The target is a DUF1488 domain-containing protein from an unclassified Methylobacterium.

Target sequence: MVRINGGKQAMPLDRSQCGTPRVERGGTYLRWVMRDGDDAVTCRILADTLRELFDGPDADAVDLFLGNQSEVEQAAQERYAAMGAPDGVVELEHIDFI

Starting antibody Fv, with heavy (HC) and light (LC) chains each numbered sequentially: VH: EVKLHQSGAELVNPGASVKISCKAPGYPFDDPYNEWVKQRPGHGLEWIGEIDEELGEANYNEKFKDKATFTADTSSNTAYMQLSSLTSDDSAVYYCAKDALIYWGQGTTVTVSS VL: DIELTQSPSSMYASLGERVTITCKASQDIKNLLNWFQQKPGKSPKTLIYHADNLADGVPSRFSGSGSGQDYSLIISSLEFEDMGIYYCLQYKSHPFTFGGGTKLELK

Structure prediction before any mutation:
Amino acid sequence: MVRINGGKQAMPLDRSQCGTPRVERGGTYLRWVMRDGDDAVTCRILADTLRELFDGPDADAVDLFLGNQSEVEQAAQERYAAMGAPDGVVELEHIDFI
Amino acid sequence: EVKLHQSGAELVNPGASVKISCKAPGYPFDDPYNEWVKQRPGHGLEWIGEIDEELGEANYNEKFKDKATFTADTSSNTAYMQLSSLTSDDSAVYYCAKDALIYWGQGTTVTVSS
Amino acid sequence: DIELTQSPSSMYASLGERVTITCKASQDIKNLLNWFQQKPGKSPKTLIYHADNLADGVPSRFSGSGSGQDYSLIISSLEFEDMGIYYCLQYKSHPFTFGGGTKLELK
Repeated sequence: MVRINGGKQAMPLDRSQCGTPRVERGGTYLRWVMRDGDDAVTCRILADTLRELFDGPDADAVDLFLGNQSEVEQAAQERYAAMGAPDGVVELEHIDFI
Repeated sequence: EVKLHQSGAELVNPGASVKISCKAPGYPFDDPYNEWVKQRPGHGLEWIGEIDEELGEANYNEKFKDKATFTADTSSNTAYMQLSSLTSDDSAVYYCAKDALIYWGQGTTVTVSS
Repeated sequence: DIELTQSPSSMYASLGERVTITCKASQDIKNLLNWFQQKPGKSPKTLIYHADNLADGVPSRFSGSGSGQDYSLIISSLEFEDMGIYYCLQYKSHPFTFGGGTKLELK
């Protein structure tokens, strides 16, 4: 843990200000972008994983993401800190939320 | 000010193709997608689709999936839209945009002649 | 497709007046809405993004508000350079869609 005067160390990924989530063709994935400083980092999760996690079996994946955005982003931050973005993508799975 | 630079106006024959370029500055955009928009005189604005220039993945408006093809060259920060099988209905101003349509290019006028 | 209905389609207003333009979406768009101004012969200029954030370099007399399906662009005191056509855009769901536009003219 980095020593702190006046605050906690920030997580490496920040919410983008104007990025928007997208459902990939076919509705299989939800994709959004986060920031590591000046670097855009693509994040992705299966739409069905969102539906399972947030108890919305027929819900729109963008709606589920937006309604649970802080929790999903925190999972992405933690996975990125542990594993980076292999192949340029942070891919979340159900295990990243336990 | 962040500006996108598009290729110049095109006068083309019916049935031909045209390829429009859109060069972005080395600005740290929040969103990797290049957006493409059509404006016919007096007809407002229509979203054609988008391409992620890093991953090469595209999303097309169904209306344009057989008309437009997107490509990108990440090393030059340039996105391209090819319009095929041109008809008079394709005569329009075409814009590119970045960061969820916050930053716009200057527009490229395509005129399909007789 | 999500439809955006702008109101009014055109209007006249006097210098110094407060102007309100509305954009109604056919479903909840979660504040994923931008406002643009377009002057004749020019590309669109972003005024407001994400429903209520003022874009860089845009005068503070412009503001955005709303949530869910109902959004507004407000010009607190109309100036001569504010004439043009105003559009809203939703970017919550593909295909992204624009409102039909509102033409603002000086009275």

All structures and binding outcomes here are computer predictions, not measurements.

What does LC F96W do to the starting design? It is predicted to boost binding. In CDR-L3, phenylalanine only grazes target R22, whereas tryptophan packs against it, probably because the larger ring offers arginine a broader face. The change is kept.

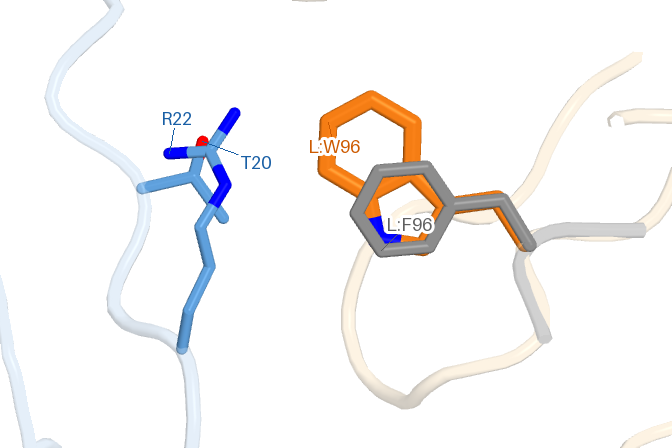
LC F96W near target T20 and R22, with the old side chain gray, the new one orange and target residues blue. These views use one predicted model apiece and draw its polar contacts as dashes; some don't hold up in repeat predictions, and the text doesn't count them.

How do HC D30L, D31N and D99W fare on top of that? The variant is expected to be a much weaker binder, and cannot be placed reliably on the target. It gives up salt bridges from HC D30 to target R35 and HC D31 to target R22, and adds bulk beside target C18. Any of these could be responsible.

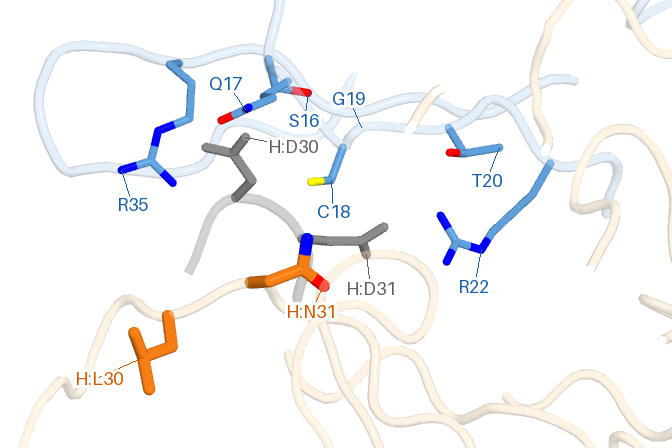
HC D30L and D31N, overlaid on the earlier pose, near target C18, R22 and R35.

What follows from LC Y49D, K92R, H94V and W96Y? The predicted effect is strongly negative, and the binding geometry becomes uncertain. The replaced residues hydrogen-bond to target Q17 (LC Y49), pair with target D60 and D63 (LC K92), and pack against target R22 (LC H94 and W96). The causes cannot be separated.

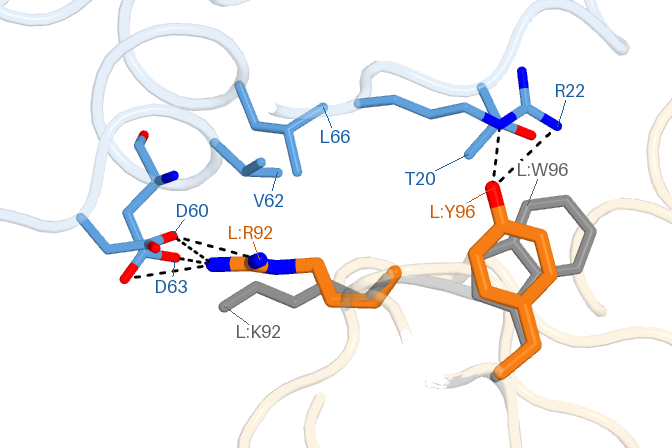
LC K92R and W96Y near target R22, D60 and D63.

Suppose the step is HC P32L, Y33E and E50R with LC Y49Q? This is predicted to bind far worse, with no dependable pose. HC Y33 and E50 both hold target R22, and swapping that glutamate for arginine plausibly turns attraction into repulsion.

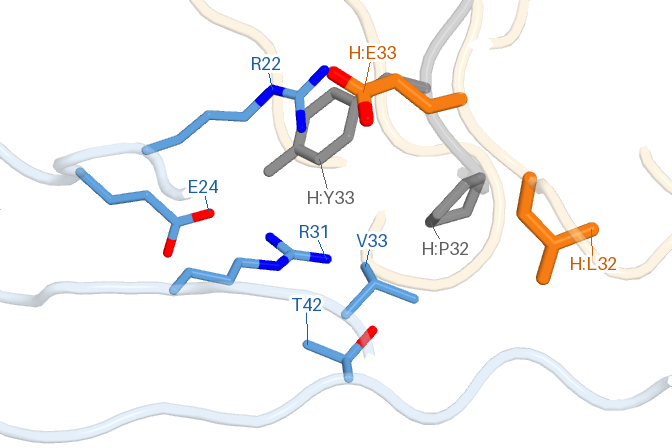
HC Y33E and P32L, overlaid on the earlier pose, near target R22, R31 and V33.

And HC Y33Q, E35W, L55W and D99M? They are expected to reduce affinity sharply, leaving the complex unresolved. Target R22 loses both the HC Y33 ring and its salt bridge partner HC E35, which may account for part of the drop.

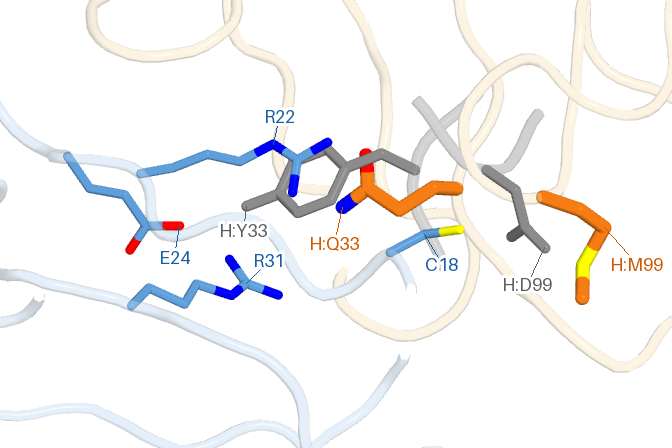
HC Y33Q and D99M, overlaid on the earlier pose, near target C18, R22 and E24.

What happens with HC A100K and LC K30Y, L32P and Y49N? Together they are predicted to diminish binding greatly, and no trustworthy pose emerges. Lysine may crowd target C18 and T20, which alanine only brushes, or proline may distort CDR-L1 beside target L66.

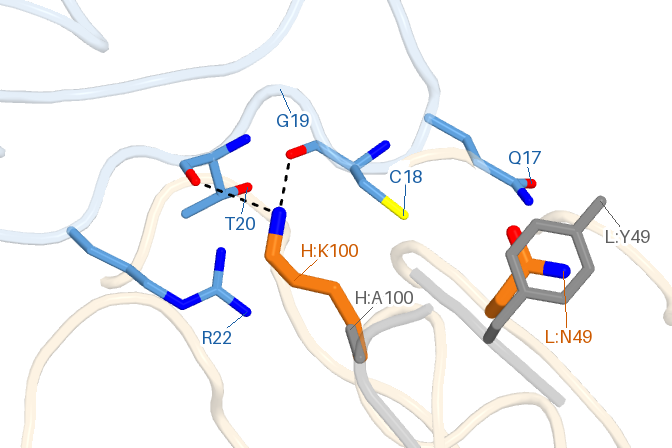
HC A100K and LC Y49N near target Q17, C18 and T20.

How does HC A100S compare with the best design so far? The predicted effect is neutral. The new CDR-H3 hydroxyl hydrogen-bonds to the target C18 backbone, but HC E57 loses a salt bridge to target R44, perhaps offsetting it. Alanine stays.

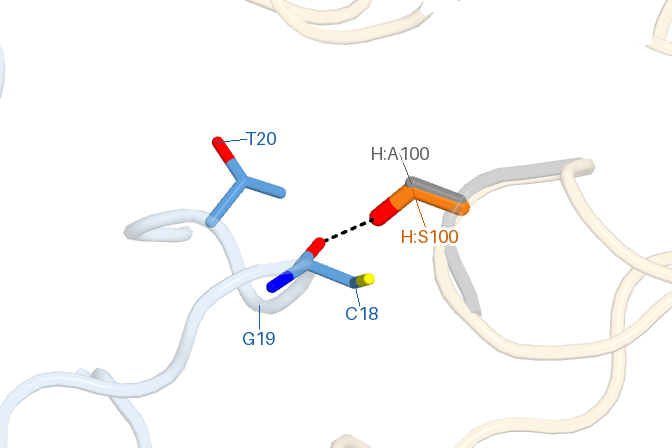
HC A100S near target C18, G19 and T20.

What comes of HC D52N with LC K30H and P95S? The trio is expected to enhance affinity. In CDR-H2, position 52 trades a salt bridge with target R31 for a hydrogen bond to target E24, an acid that should suit a neutral amide better than another acid. LC H30 still packs on target L66, and LC S95 makes no lasting contact. Nearby, HC E57 gains a backbone bond to target R25, while CDR-H1 exchanges several contacts. All three changes are kept and share the credit.

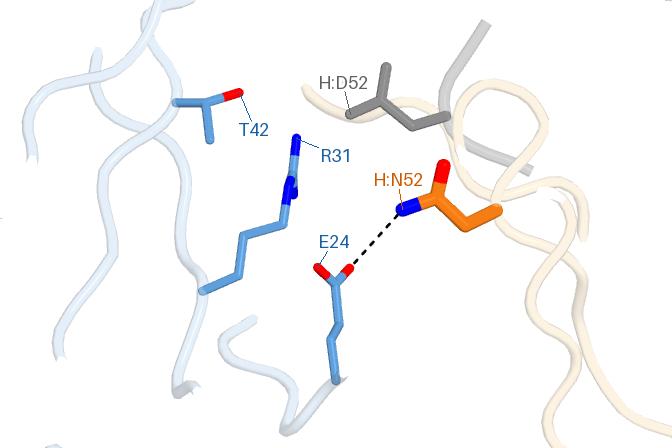
HC D52N near target E24 and R31.

Does LC Y49H matter? It is predicted to bind about as well. Either ring at this framework position packs against target Q17, and tyrosine is retained.

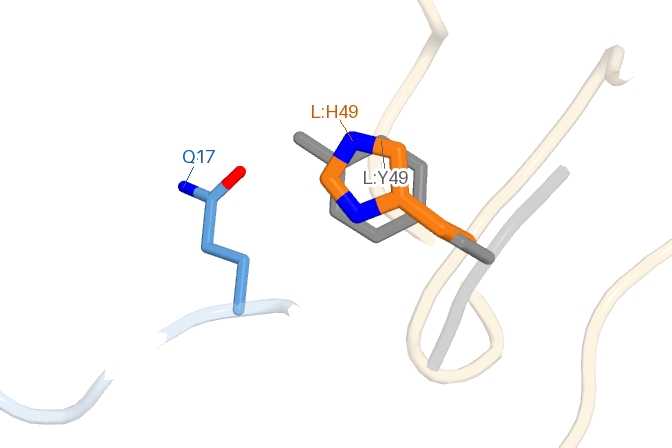
LC Y49H beside target Q17.

What about HC D30T and E57I with LC Y49G and N53E? The predicted effect is heavily negative, with no reliable placement. The original side chains engage target R35, R25 and Q17, so several parts of the interface are disturbed at once.

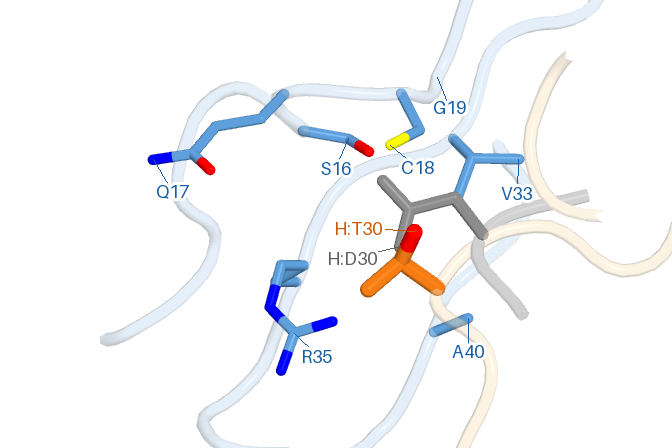
HC D30T near target S16, C18 and R35.

Where do HC D30A and E53L with LC W96Y lead? This variant is expected to be a weaker binder. HC A30 only skims its neighbors, losing the bonds to target S16 and R35 and putting little in their place. LC Y96 gains hydrogen bonds to target T20 and R22, and HC L53 makes no stable contact. An underfilled site at HC 30 is one possible cause, as is HC E57 losing its backbone bond to target R25.

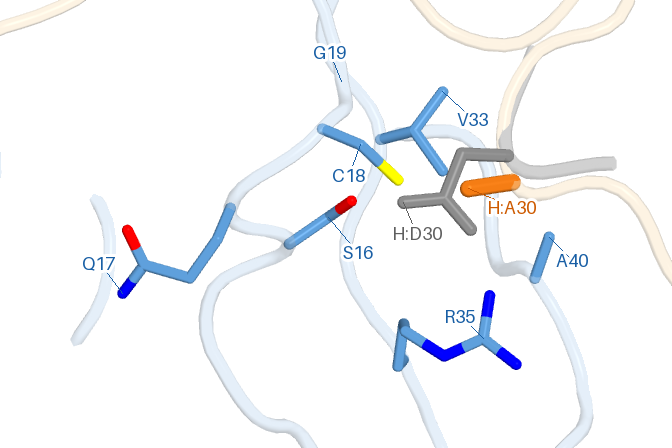
HC D30A near target S16, C18, V33 and R35.

How do HC D30Q, Y33R and E35S perform? They are predicted to bind much worse. HC Q30 keeps contact with target S16 and C18, but HC R33 puts a positive charge beside target R22, which also loses its salt bridges to HC E35 and D31. The altered charge around that arginine is the likeliest cause.

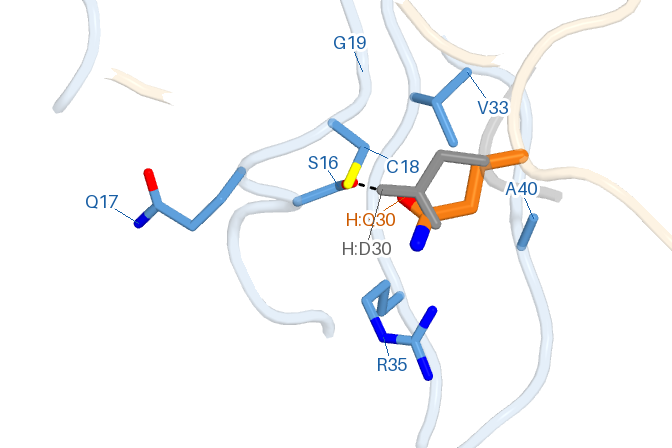
HC D30Q near target S16, C18, R35 and A40.

What does LC Y49N do alone? It is expected to leave affinity essentially unchanged. Asparagine hardly reaches target Q17, suggesting that the ring's packing there contributes little. Tyrosine stays.

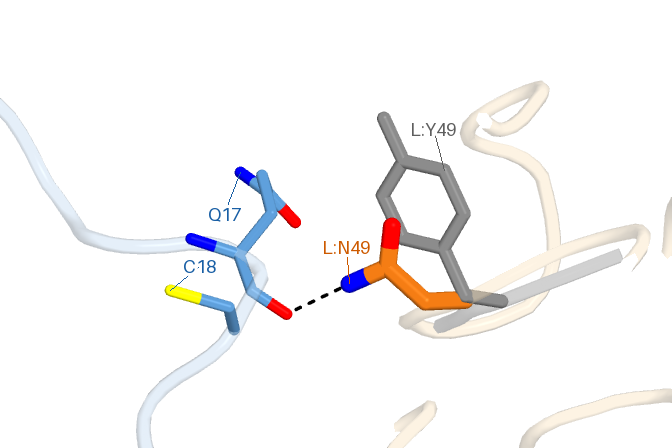
LC Y49N near target Q17 and C18.

What is the effect of HC F29I? It is predicted to diminish binding steeply. Phenylalanine only grazes target A40, so direct contact does not explain this. HC D30 and I102 both lose their packing on target C18, hinting that the ring supports the shape of CDR-H1.

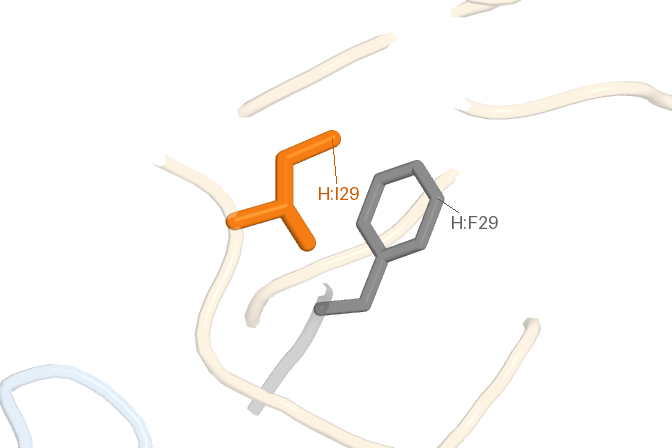
HC F29I, with no target residue close enough to be drawn.

How does HC D30I turn out? It is expected to be a stronger binder, and is kept. Isoleucine gives up the hydrogen bond to target S16 and the salt bridge to target R35, but packs against target C18 and V33. This patch seems to reward a well-fitting nonpolar side chain over a charge. Leucine, threonine, alanine and glutamine here all came with other changes, so their own effects are unknown.

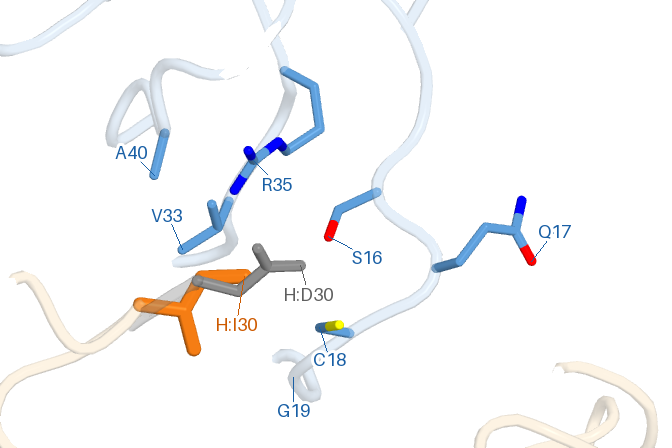
HC D30I near target C18, V33, R35 and A40.

What happens on adding HC D31E and Y33H with LC L33I and A55G? The predicted effect is positive. The longer HC E31 keeps the salt bridge to target R22, while packing on target G19 and bonding to the target T20 backbone. HC H33 still packs on target R22 and now hydrogen-bonds to it instead of to target E24. Neither LC position makes lasting contact, so the HC pair is the likelier source, though this is not isolated. All four are kept.

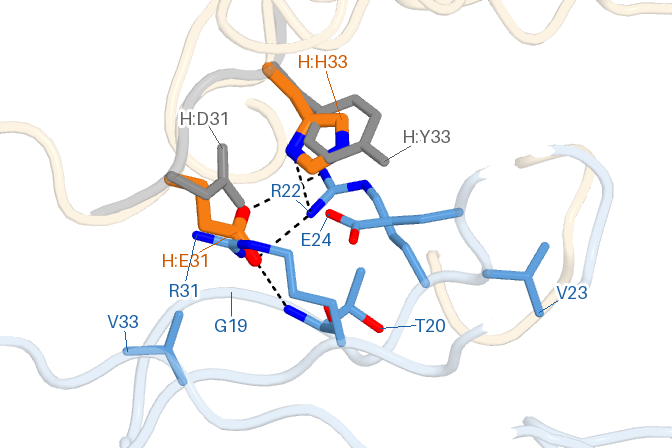
HC D31E and Y33H near target G19, T20, R22 and E24.

What does HC E31Y do? It is expected to reduce affinity drastically, and the pose becomes doubtful. Tyrosine cannot form the salt bridge to target R22, and its ring may fit poorly against target G19 and T20.

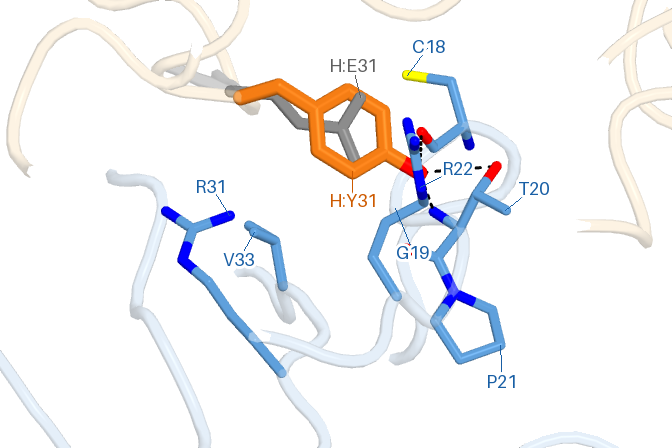
HC E31Y near target G19, T20 and R22.

And HC I30W, E31W and N52H with LC L32T? The design is predicted to bind far worse, in a shifted pose. HC W30 loses the packing on target C18 and V33, HC W31 leaves target R22 for S16 and V33, and HC H52 packs on target R31 instead of bonding to E24. LC T32 still meets target L66. Two adjacent tryptophans are probably too bulky.

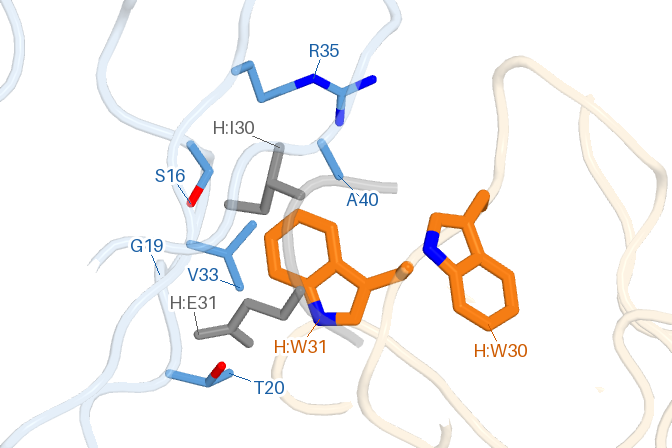
HC E31W and I30W near target S16, T20, V33 and A40, with the old binder overlaid on the new pose.

The best design overall carries HC D30I, D31E, Y33H and D52N with LC K30H, L33I, A55G, P95S and F96W. It is expected to be a far stronger binder than the start, and its interface is modelled with confidence.

Final sequence: VH: EVKLHQSGAELVNPGASVKISCKAPGYPFIEPHNEWVKQRPGHGLEWIGEINEELGEANYNEKFKDKATFTADTSSNTAYMQLSSLTSDDSAVYYCAKDALIYWGQGTTVTVSS VL: DIELTQSPSSMYASLGERVTITCKASQDIHNLINWFQQKPGKSPKTLIYHADNLGDGVPSRFSGSGSGQDYSLIISSLEFEDMGIYYCLQYKSHSWTFGGGTKLELK

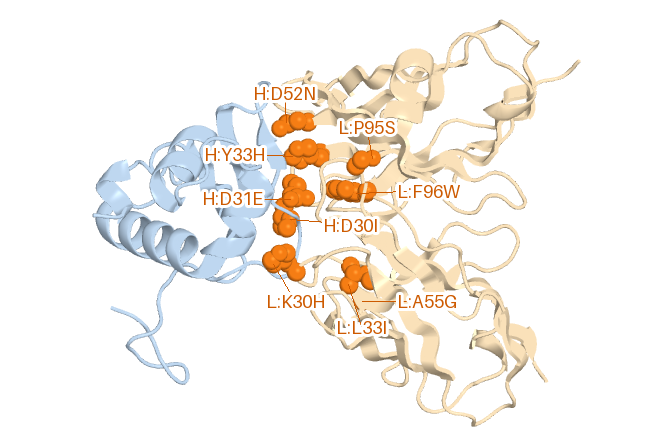
The final complex, with the target pale blue, the binder pale orange and the changed side chains as orange spheres.

The predictions favor a binder built around target R22, with acids at HC 31, 35 and 50 and rings at HC 33 and LC 96. They also favor isoleucine at HC 30 against target C18, V33 and A40, and phenylalanine at HC 29, probably for loop support. In the best design, a neutral amide at HC 52 bonds to target E24, HC E57 holds the backbone of target R25 and G26, LC H30 and L32 cover target L66, and LC K92 pairs with target D63. LC 49 tolerates histidine or asparagine, and HC 100 tolerates serine, without predicted gain. The designs with the poorest predicted binding suggest avoiding lost acids or added positive charge near target R22, and bulky aromatics at HC 30 and 31.